# Side chains at a minibinder–toxin interface

The target is a toxin from Alphaproteobacteria.

Target sequence: MPSYRLTTAATDDLLAIYLAGLEQFGIVQADRYHDGLERTFAFLAQTSWAARMREELDPPVRAHPFKVHIIVYDETEEGVLILRVRHGREDWVSAS

Starting minibinder sequence: SYREEAERLLREIRELLEEIRKLSPRAAEDASYILEQAIKMVREGGVDARIVEQLRAVRRHFWEELEDLRQ

Predicted structure:
């Protein structure tokens, strides 16, 4: 079965997102956001052919938006490796 | 058949894409890429149970995106 793994950096990103969500919106919303990210990771792992490569980045990576964040990942033989989950508005502004 | 189910799923996915586009043209750009790849998979290969399950995952993903945009 296709699967996903997270790098240490991506795991740290998820923790920071969850803790910020707890502080700003409370546990119900933080849990929903986290669950949404995990479902999206599973989707990307299951349908790796749907991945878009962002060739303009150095190094090139695949990226998929989730709400205000961008999931940055690579394909693997078993699915995907989640590299980072970064705030998407910062990335879009700096890519101008 | 698997092909008939795949074609039904592609129609449903396209319908969800159009609803996404009404709310966010930006989100629709990413969704359009996924639909294009899904169509390619159905046209170029034999459609089996795995492809059908992958299309169900795409439909679920688009539905979730649409629900998020509506909130």
């Amino acid at each position: 079965m296709p699967s996903y793994r997270l790098t240490t950096a991506a795991t740290d990103d998820l923790l920071a997102i969850y803790l910020a969500g707890l502080e700003q919106f409370g546990i119900v919303q933080a849990d929903r956001y986290h669950d949404g990210l995990e479902r999206t990771f599973a989707f990307l792992a299951q349908t790796s052919w749907a991945a878009r490569m962002r060739e303009e980045l150095d190094p090139p990576v695949r990226a998929h938006p989730f709400k205000v964040h961008i999931i940055v990942y690579d394909e693997t033989e078993e699915g995907v490796l989640i590299l980072r989950v970064r705030h998407g508005r910062e990335d879009w502004v700096s890519a101008s | 058949s698997y092909r008939e189910e795949a074609e039904r799923l592609l129609r449903e996915i396209r319908e969800l894409l159009e609803e996404i586009r009404k709310l966010s043209p930006r989100a629709a750009e990413d969704a359009s890429y996924i639909l294009e790849q899904a169509i390619k998979m159905v046209r170029e290969g034999g459609v089996d149970a795995r492809i059908v399950e992958q299309l169900r995952a795409v439909r679920r993903h688009f539905w979730e995106e649409l629900e998020d945009l509506r909130q």

All structures and binding effects here are computed rather than measured, so they may be mistaken.

## The target's Ala50–Arg52 loop

Would you call the combined binder replacements p.Tyr33Arg, p.Glu53Val and p.Arg60Leu beneficial, detrimental or neutral? Detrimental, by prediction, so the starting design remains our baseline.

Binder Tyr33, on helix 2, lies against target Ala50, Ala51 and Arg52, whereas arginine only grazes Arg52. On helix 3, Val53 gains a faint contact with target Gln46 and Leu60 loses one. Trading a well-packed ring for a positive charge near another arginine is a plausible cause, though the replacements cannot be separated.

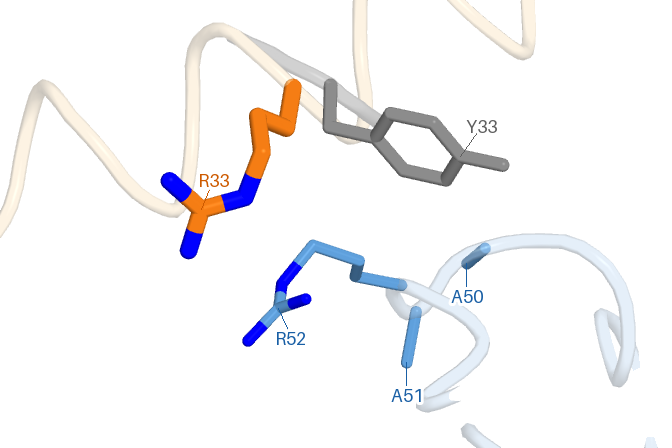
Binder p.Tyr33Arg, with the old side chain gray, the new one orange, and target Ala50, Ala51 and Arg52 blue. Only one of the repeated predictions is pictured each time, with dashes for its possible hydrogen bonds; only those that persist from model to model count as bonds in the text.

What would you predict for target engagement after p.Arg26Lys, p.Tyr33Phe and p.Ile51Ala? Probably stronger engagement, and all three replacements enter the baseline.

Binder Phe33 covers the same target loop residues as tyrosine, so the hydroxyl seems dispensable. Binder positions 26, on helix 2, and 51, on helix 3, make no lasting target contact before or after. The contacts do not reveal which replacement helps.

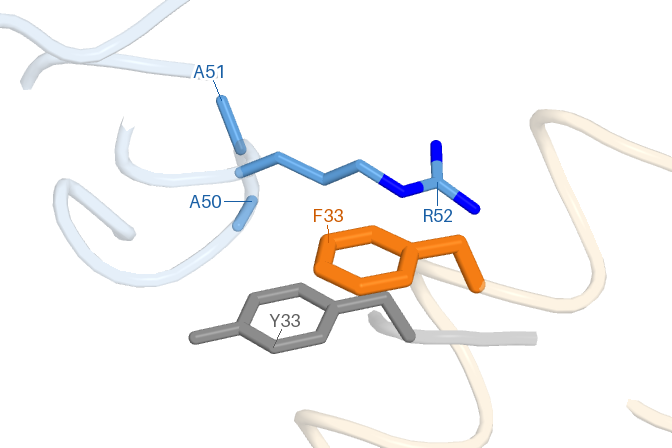
Binder p.Tyr33Phe beside target Ala50, Ala51 and Arg52.

## Around target Phe43 and Trp49

How does the p.His61Met variant compare with the baseline in affinity? It is predicted to fall far short.

Binder His61, on helix 3, rests against target Phe43. Methionine does too, but elsewhere binder Phe33 loses touch with target Ala50. Reaching Phe43 is apparently not enough: histidine's flat, polar ring may provide a fit that a flexible chain cannot reproduce.

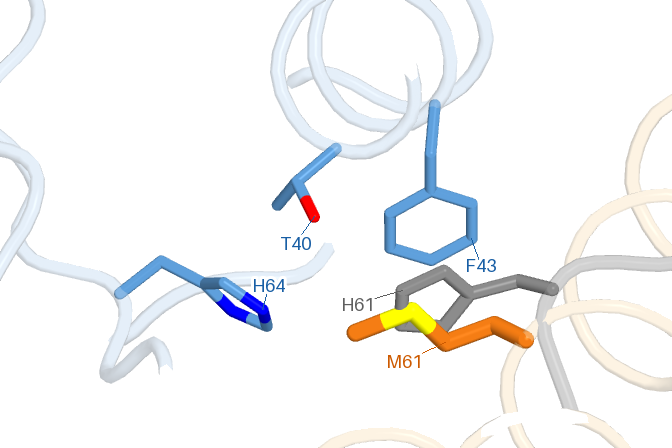
Binder p.His61Met with target Thr40, Phe43 and His64.

Is binding lower or higher after p.Gln54Met, p.His61Leu and p.Gln71Tyr? Much lower, as modelled.

In the baseline, binder Gln54 on helix 3 nestles against target Thr47 and Trp49 and hydrogen-bonds to the Gln46 backbone, while the binder's terminal Gln71 hydrogen-bonds to target Arg32. The variant cannot be placed reliably, so its contacts are unknown. Methionine lacks glutamine's hydrogen-bond donor and leucine lacks the ring that meets target Phe43; either could contribute.

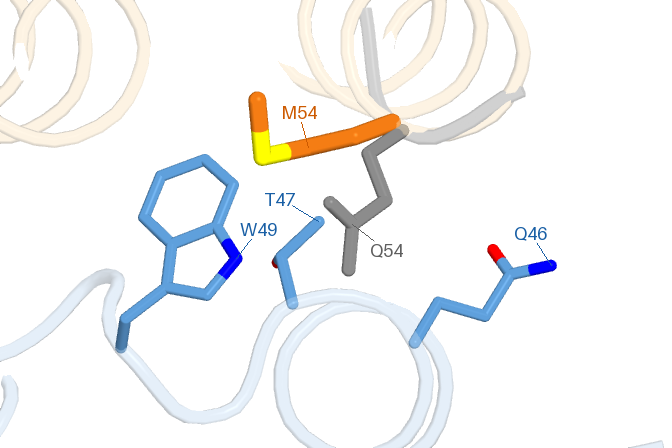
Binder p.Gln54Met, overlaid on the baseline pose, with target Gln46, Thr47 and Trp49.

What consequence does p.Ile39Glu have for binding? Predicted binding becomes much stronger, and Glu39 joins the baseline.

Neither isoleucine nor glutamate at this helix 2 position holds a contact with the target, so direct contacts do not explain the gain. Exchanging a hydrophobic side chain for an acidic one might favor the binder's fold or overall charge, but that is conjecture.

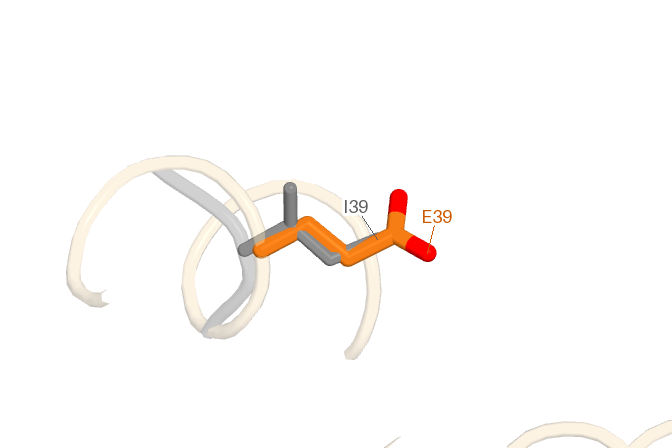
Binder p.Ile39Glu, with no target residue near enough to be drawn.

Is the combination of p.Ile34Gln, p.Gln54Glu and p.Glu64Lys beneficial, detrimental or neutral? Strongly detrimental, the prediction says.

Binder Ile34, on helix 2, fits against target Phe43 and Ala50; glutamine instead hydrogen-bonds to target His64. Binder Glu54 keeps its contacts with target Thr47 and Trp49 but loses the bond to the Gln46 backbone, as expected of a carboxylate with no hydrogen to donate. On helix 3, Lys64 turns a salt bridge with target Arg39 into a meeting of like charges. Binder Glu65 also loses its bridge to target Lys67. Any of these changes could be costly.

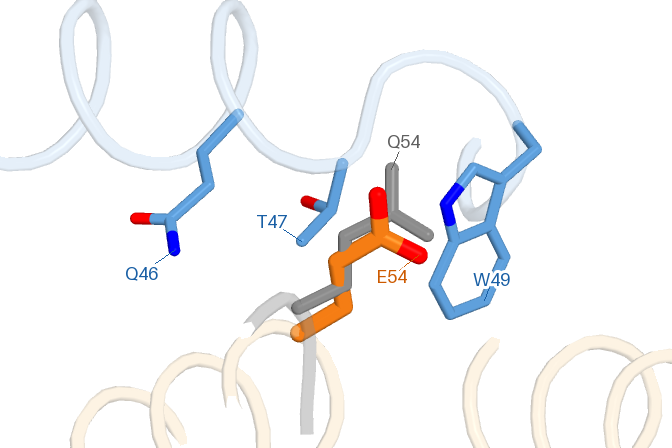
Binder p.Gln54Glu with target Gln46, Thr47 and Trp49.

What should we expect of target engagement after p.Met41Tyr? Weaker engagement is predicted.

Both side chains at this helix 2 position lean on target Trp49, and binder Gln37 even gains a contact with target Ala50. The contacts offer no clear explanation, though a rigid ring may settle beside the tryptophan less easily than a flexible chain.

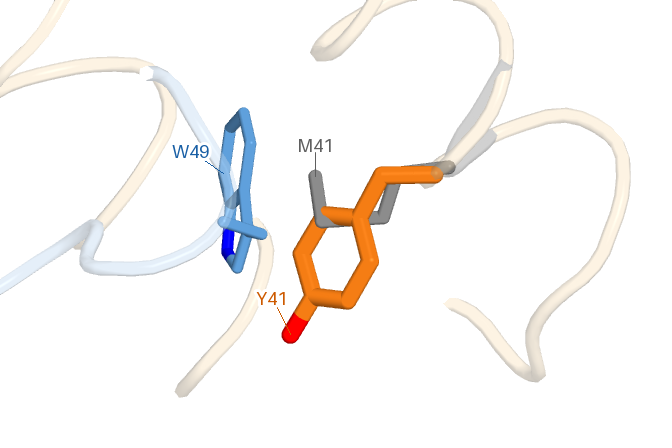
Binder p.Met41Tyr beside target Trp49.

Where does a variant with p.Asp30Ile, p.His61Asn and p.Glu64Tyr stand against the baseline? Its computed affinity falls far below it.

In the baseline, binder Asp30 on helix 2 touches target Pro65, His61 meets target Phe43, and Glu64 pairs with target Arg39. No dependable bound arrangement emerges for the variant. Removing both the histidine ring and the charge at 64 may leave helix 3 poorly anchored, although the individual effects are unresolved.

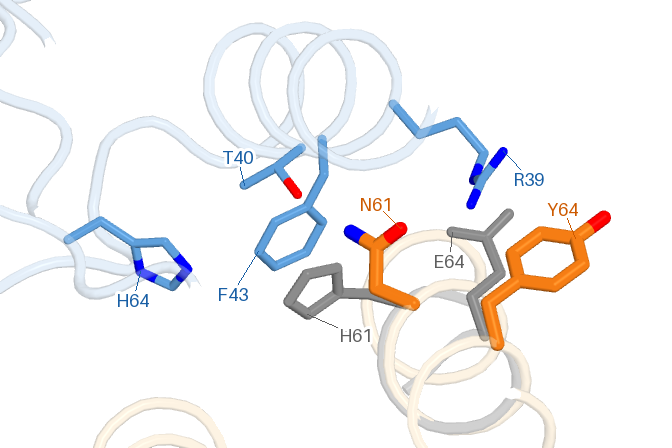
Binder p.His61Asn and p.Glu64Tyr, overlaid on the baseline pose, with target Arg39, Thr40, Phe43 and His64.

## Helix 3 beside target Gln46 and Lys67

Does p.Ala57Arg leave binding lower or higher? Far lower, according to the prediction.

Binder Ala57 sits against target Gln46. Arginine preserves that contact and adds a hydrogen bond to the same residue, which on paper looks like progress. Perhaps the site has room for little more than a methyl group, and accommodating a long, charged chain costs more than the bond returns.

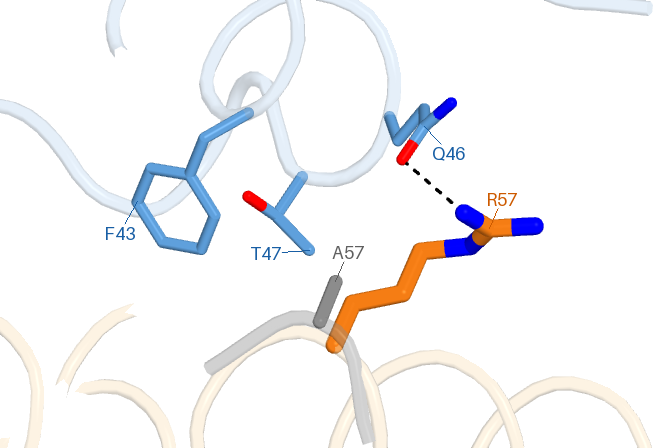
Binder p.Ala57Arg with target Phe43, Gln46 and Thr47.

What does p.Glu53Met do to binding? Modelled binding becomes weaker.

Binder residue 53 only brushes target Gln46 in either form, so the local contacts explain little. Farther along the helix, binder Glu65 loses its salt bridge to target Lys67. A charged side chain may simply suit this peripheral position better than a hydrophobic one.

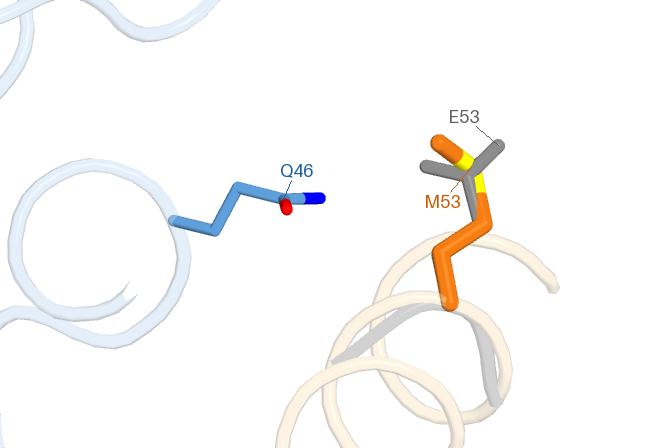
Binder p.Glu53Met near target Gln46.

Which word fits p.Asp68Arg: beneficial, detrimental or neutral? The predicted effect is detrimental.

Binder Asp68, late in helix 3, forms a salt bridge with target Lys67. Arginine puts a positive charge beside that lysine, and binder Glu65 loses its bridge to it as well. The natural inference is that this part of the target prefers an acidic partner.

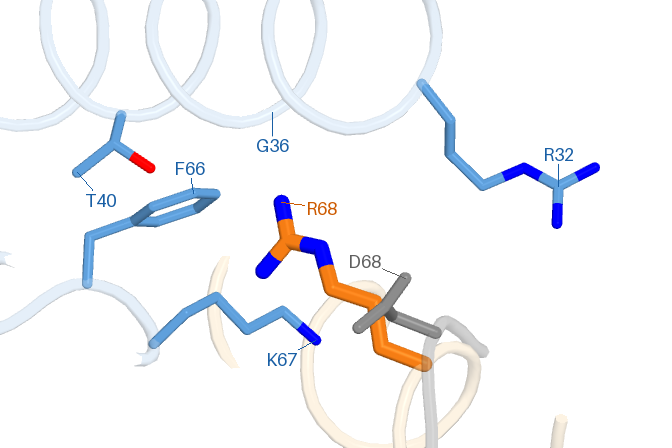
Binder p.Asp68Arg with target residues including Arg32, Phe66 and Lys67.

## The target's Trp49 loop and neighboring Phe43

How would you expect engagement to respond to p.Asp30Phe, p.Phe33Glu and p.Ala38Tyr? It is predicted to weaken greatly.

Along helix 2, Phe30 reaches target His64 as well as Pro65. Tyr38 retains alanine's contact with target Trp49 and adds packing and a backbone hydrogen bond at Ala50. But Glu33 lets go of the target loop, and the binder shifts. Binder Ile34, Gln37 and Glu65 part from target Ala50, Trp49 and Lys67, respectively. The new contacts apparently cannot compensate for the disturbed fit.

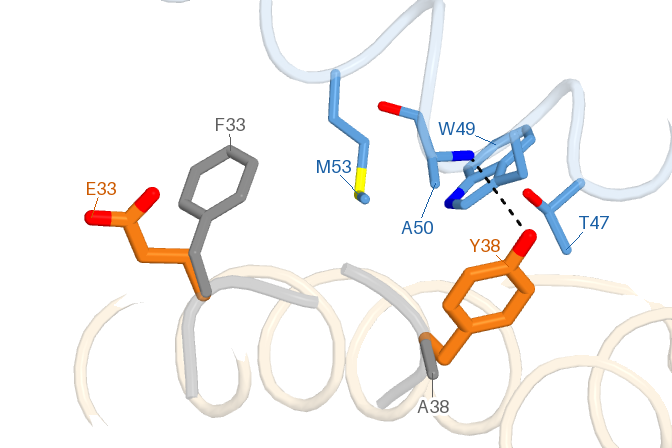
Binder p.Ala38Tyr and p.Phe33Glu, with the old binder overlaid on the new pose, beside target Thr47, Trp49, Ala50 and Met53.

How does affinity with p.Phe33Gln, p.Ala38Leu and p.Met41Ile compare with the baseline's? It falls far short in the prediction.

Binder Gln33 merely skims target Arg52, where phenylalanine spans Ala50 through Arg52. Binder Leu38 and Ile41 still meet target Trp49, and Ile34 joins them, but Gln54 no longer lies against it. The bridge from binder Glu65 to target Lys67 also goes. Both the missing ring and crowding around the tryptophan are plausible causes.

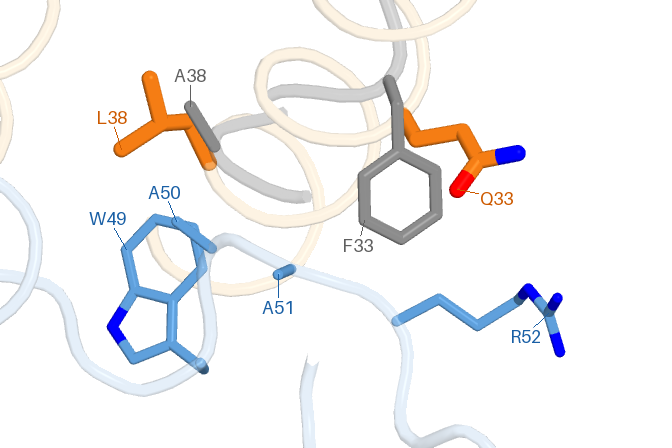
Binder p.Phe33Gln and p.Ala38Leu with target Trp49, Ala50, Ala51 and Arg52.

Is binding higher or lower with p.His61Val? It is computed to be much lower.

Valine still touches target Phe43, but binder Ala57 loses contact with target Gln46. Short, branched valine is also a modest helix former. Since methionine fares poorly here too, the shared explanation may be that hydrophobic contact alone cannot replace histidine's shape and polarity.

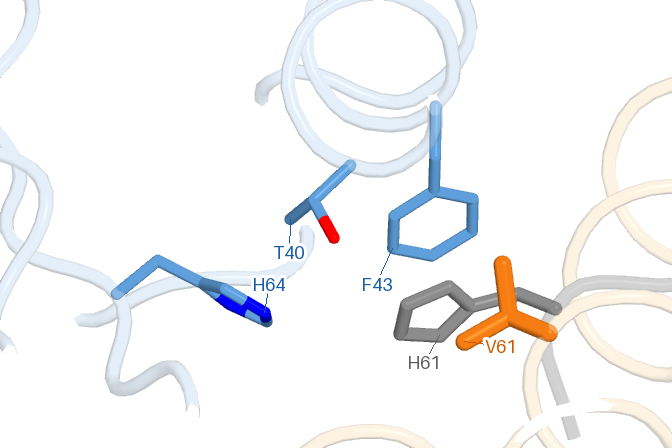
Binder p.His61Val with target Thr40, Phe43 and His64.

## Helix 2 and the binder's C-terminal end

What happens to binding with p.Asp30Pro, p.Gln37Glu and p.Met41Arg? It is predicted to become stronger, and all three replacements are carried forward.

The partners stay the same: target Pro65 for binder residue 30, and target Trp49 for residues 37 and 41. Proline might steady the early part of helix 2, while glutamate and arginine both offer methylene groups to the tryptophan ring. Binder Glu65 loses its bridge to target Lys67 despite the gain, so that bridge seems dispensable. The contacts single out no cause.

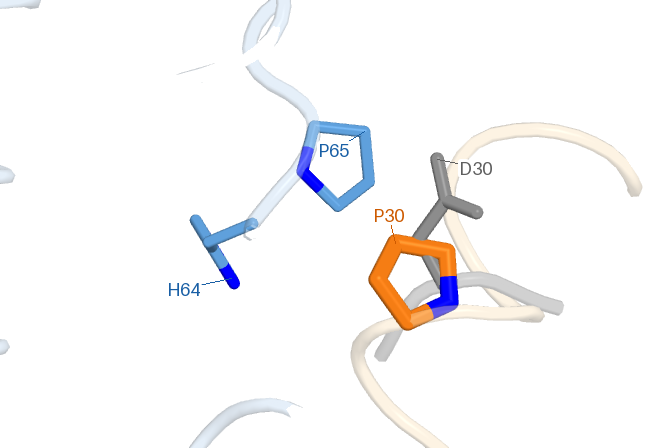
Binder p.Asp30Pro beside target His64 and Pro65.

Would you judge the reversal p.Arg41Met beneficial, detrimental or neutral? About neutral in the prediction, so the baseline keeps Arg41.

Either long, flexible side chain lies against target Trp49. The positive charge therefore seems unnecessary, which points toward binder Pro30, Glu37 or both as the source of the preceding gain.

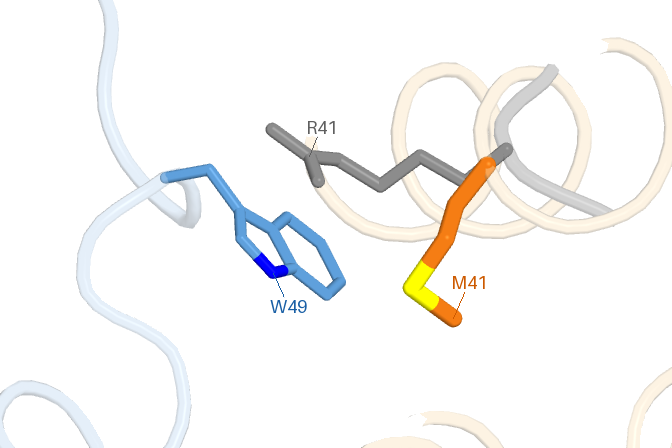
Binder p.Arg41Met beside target Trp49.

What is your forecast for engagement after p.Pro30Asp, p.Phe33Tyr and p.Glu37Gln? Weaker engagement is expected.

Each restored starting residue keeps its target partners: Pro65 for Asp30, the Ala50–Arg52 loop for Tyr33, and Trp49 for Gln37. However, binder Gln54 loses its hydrogen bond to target Trp49, suggesting a subtle change in seating. This supports Pro30, Phe33 and Glu37 as a group without separating their contributions.

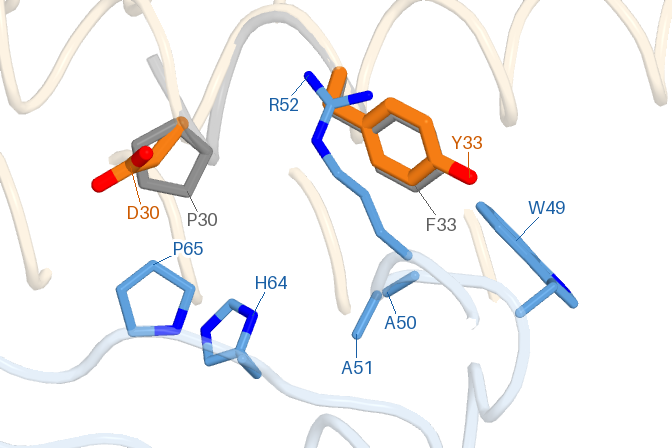
Binder p.Phe33Tyr and p.Pro30Asp with target Trp49 through Arg52, His64 and Pro65.

How does a variant carrying p.Glu37Ser, p.Arg41Gln and p.Gln71Tyr compare with the baseline? Its predicted affinity falls short.

At the binder's tip, Tyr71 settles against target Arg32, which glutamine hardly reaches in this baseline. Binder Ser37 and Gln41 still touch target Trp49, but the hydrogen bond from binder Gln54 to that tryptophan disappears. Shorter side chains may support the ring less well, outweighing any benefit at the terminus.

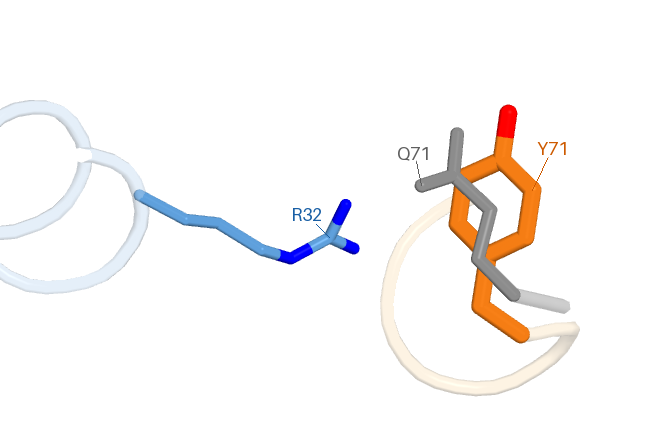
Binder p.Gln71Tyr beside target Arg32.

Do p.Phe33Met, p.Ala38Met and p.Asp68Thr together lower or raise binding? They lower predicted binding sharply, and the baseline stands.

They remove the ring on the target's Ala50–Arg52 loop, enlarge the small residue facing target Trp49, and take away the charge paired with target Lys67. The variant's placement is too uncertain to read new contacts from, so each remains only a possible cause.

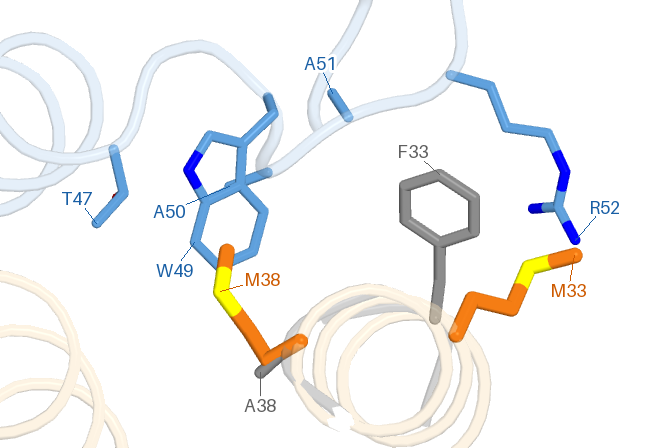
Binder p.Phe33Met and p.Ala38Met, overlaid on the baseline pose, with target Thr47 and Trp49 through Arg52.

## The whole interface

The best design carries p.Arg26Lys, p.Asp30Pro, p.Tyr33Phe, p.Gln37Glu, p.Ile39Glu, p.Met41Arg and p.Ile51Ala. It is predicted to bind far better than the starting design, with a confidently modelled interface.

Final sequence: SYREEAERLLREIRELLEEIRKLSPKAAEPASFILEEAEKRVREGGVDARAVEQLRAVRRHFWEELEDLRQ

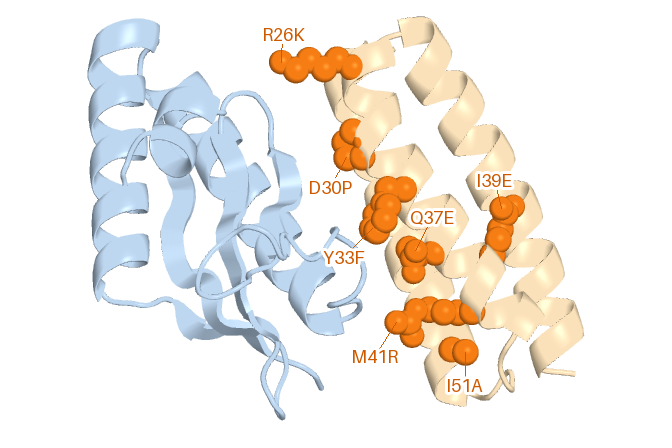
The final complex, with the target pale blue, the binder pale orange, and side chains that differ from the start as orange spheres.

So what does this target want from a binder? On helix 2, the predictions favor an aromatic ring at 33 against the target's Ala50–Arg52 loop, and hydrophobic Ile34 against target Phe43 and Ala50. Around target Trp49, they favor Glu37, small Ala38, and flexible arginine or methionine at 41, with Pro30 facing target Pro65. Except at 41, these preferences rest on combined replacements. Binder Glu39 is strongly favored on its own, despite lying outside the contact surface.

On helix 3, they favor the Gln54 amide for hydrogen bonds to target Trp49 and the Gln46 backbone, a small residue at 57, and histidine at 61 against target Phe43. Acids at 64 and 68 complement target Arg39 and Lys67. The evidence is most direct at 57, 61 and 68, each changed alone.

The predictions argue against aliphatic substitutes for binder His61, loss of the ring at 33, bulk at 38 or 57, tyrosine at 41, hydrophobic residues at 53, and positive charges facing target Arg39 or Lys67. They favor preserving the existing close fit over adding contacts with larger side chains.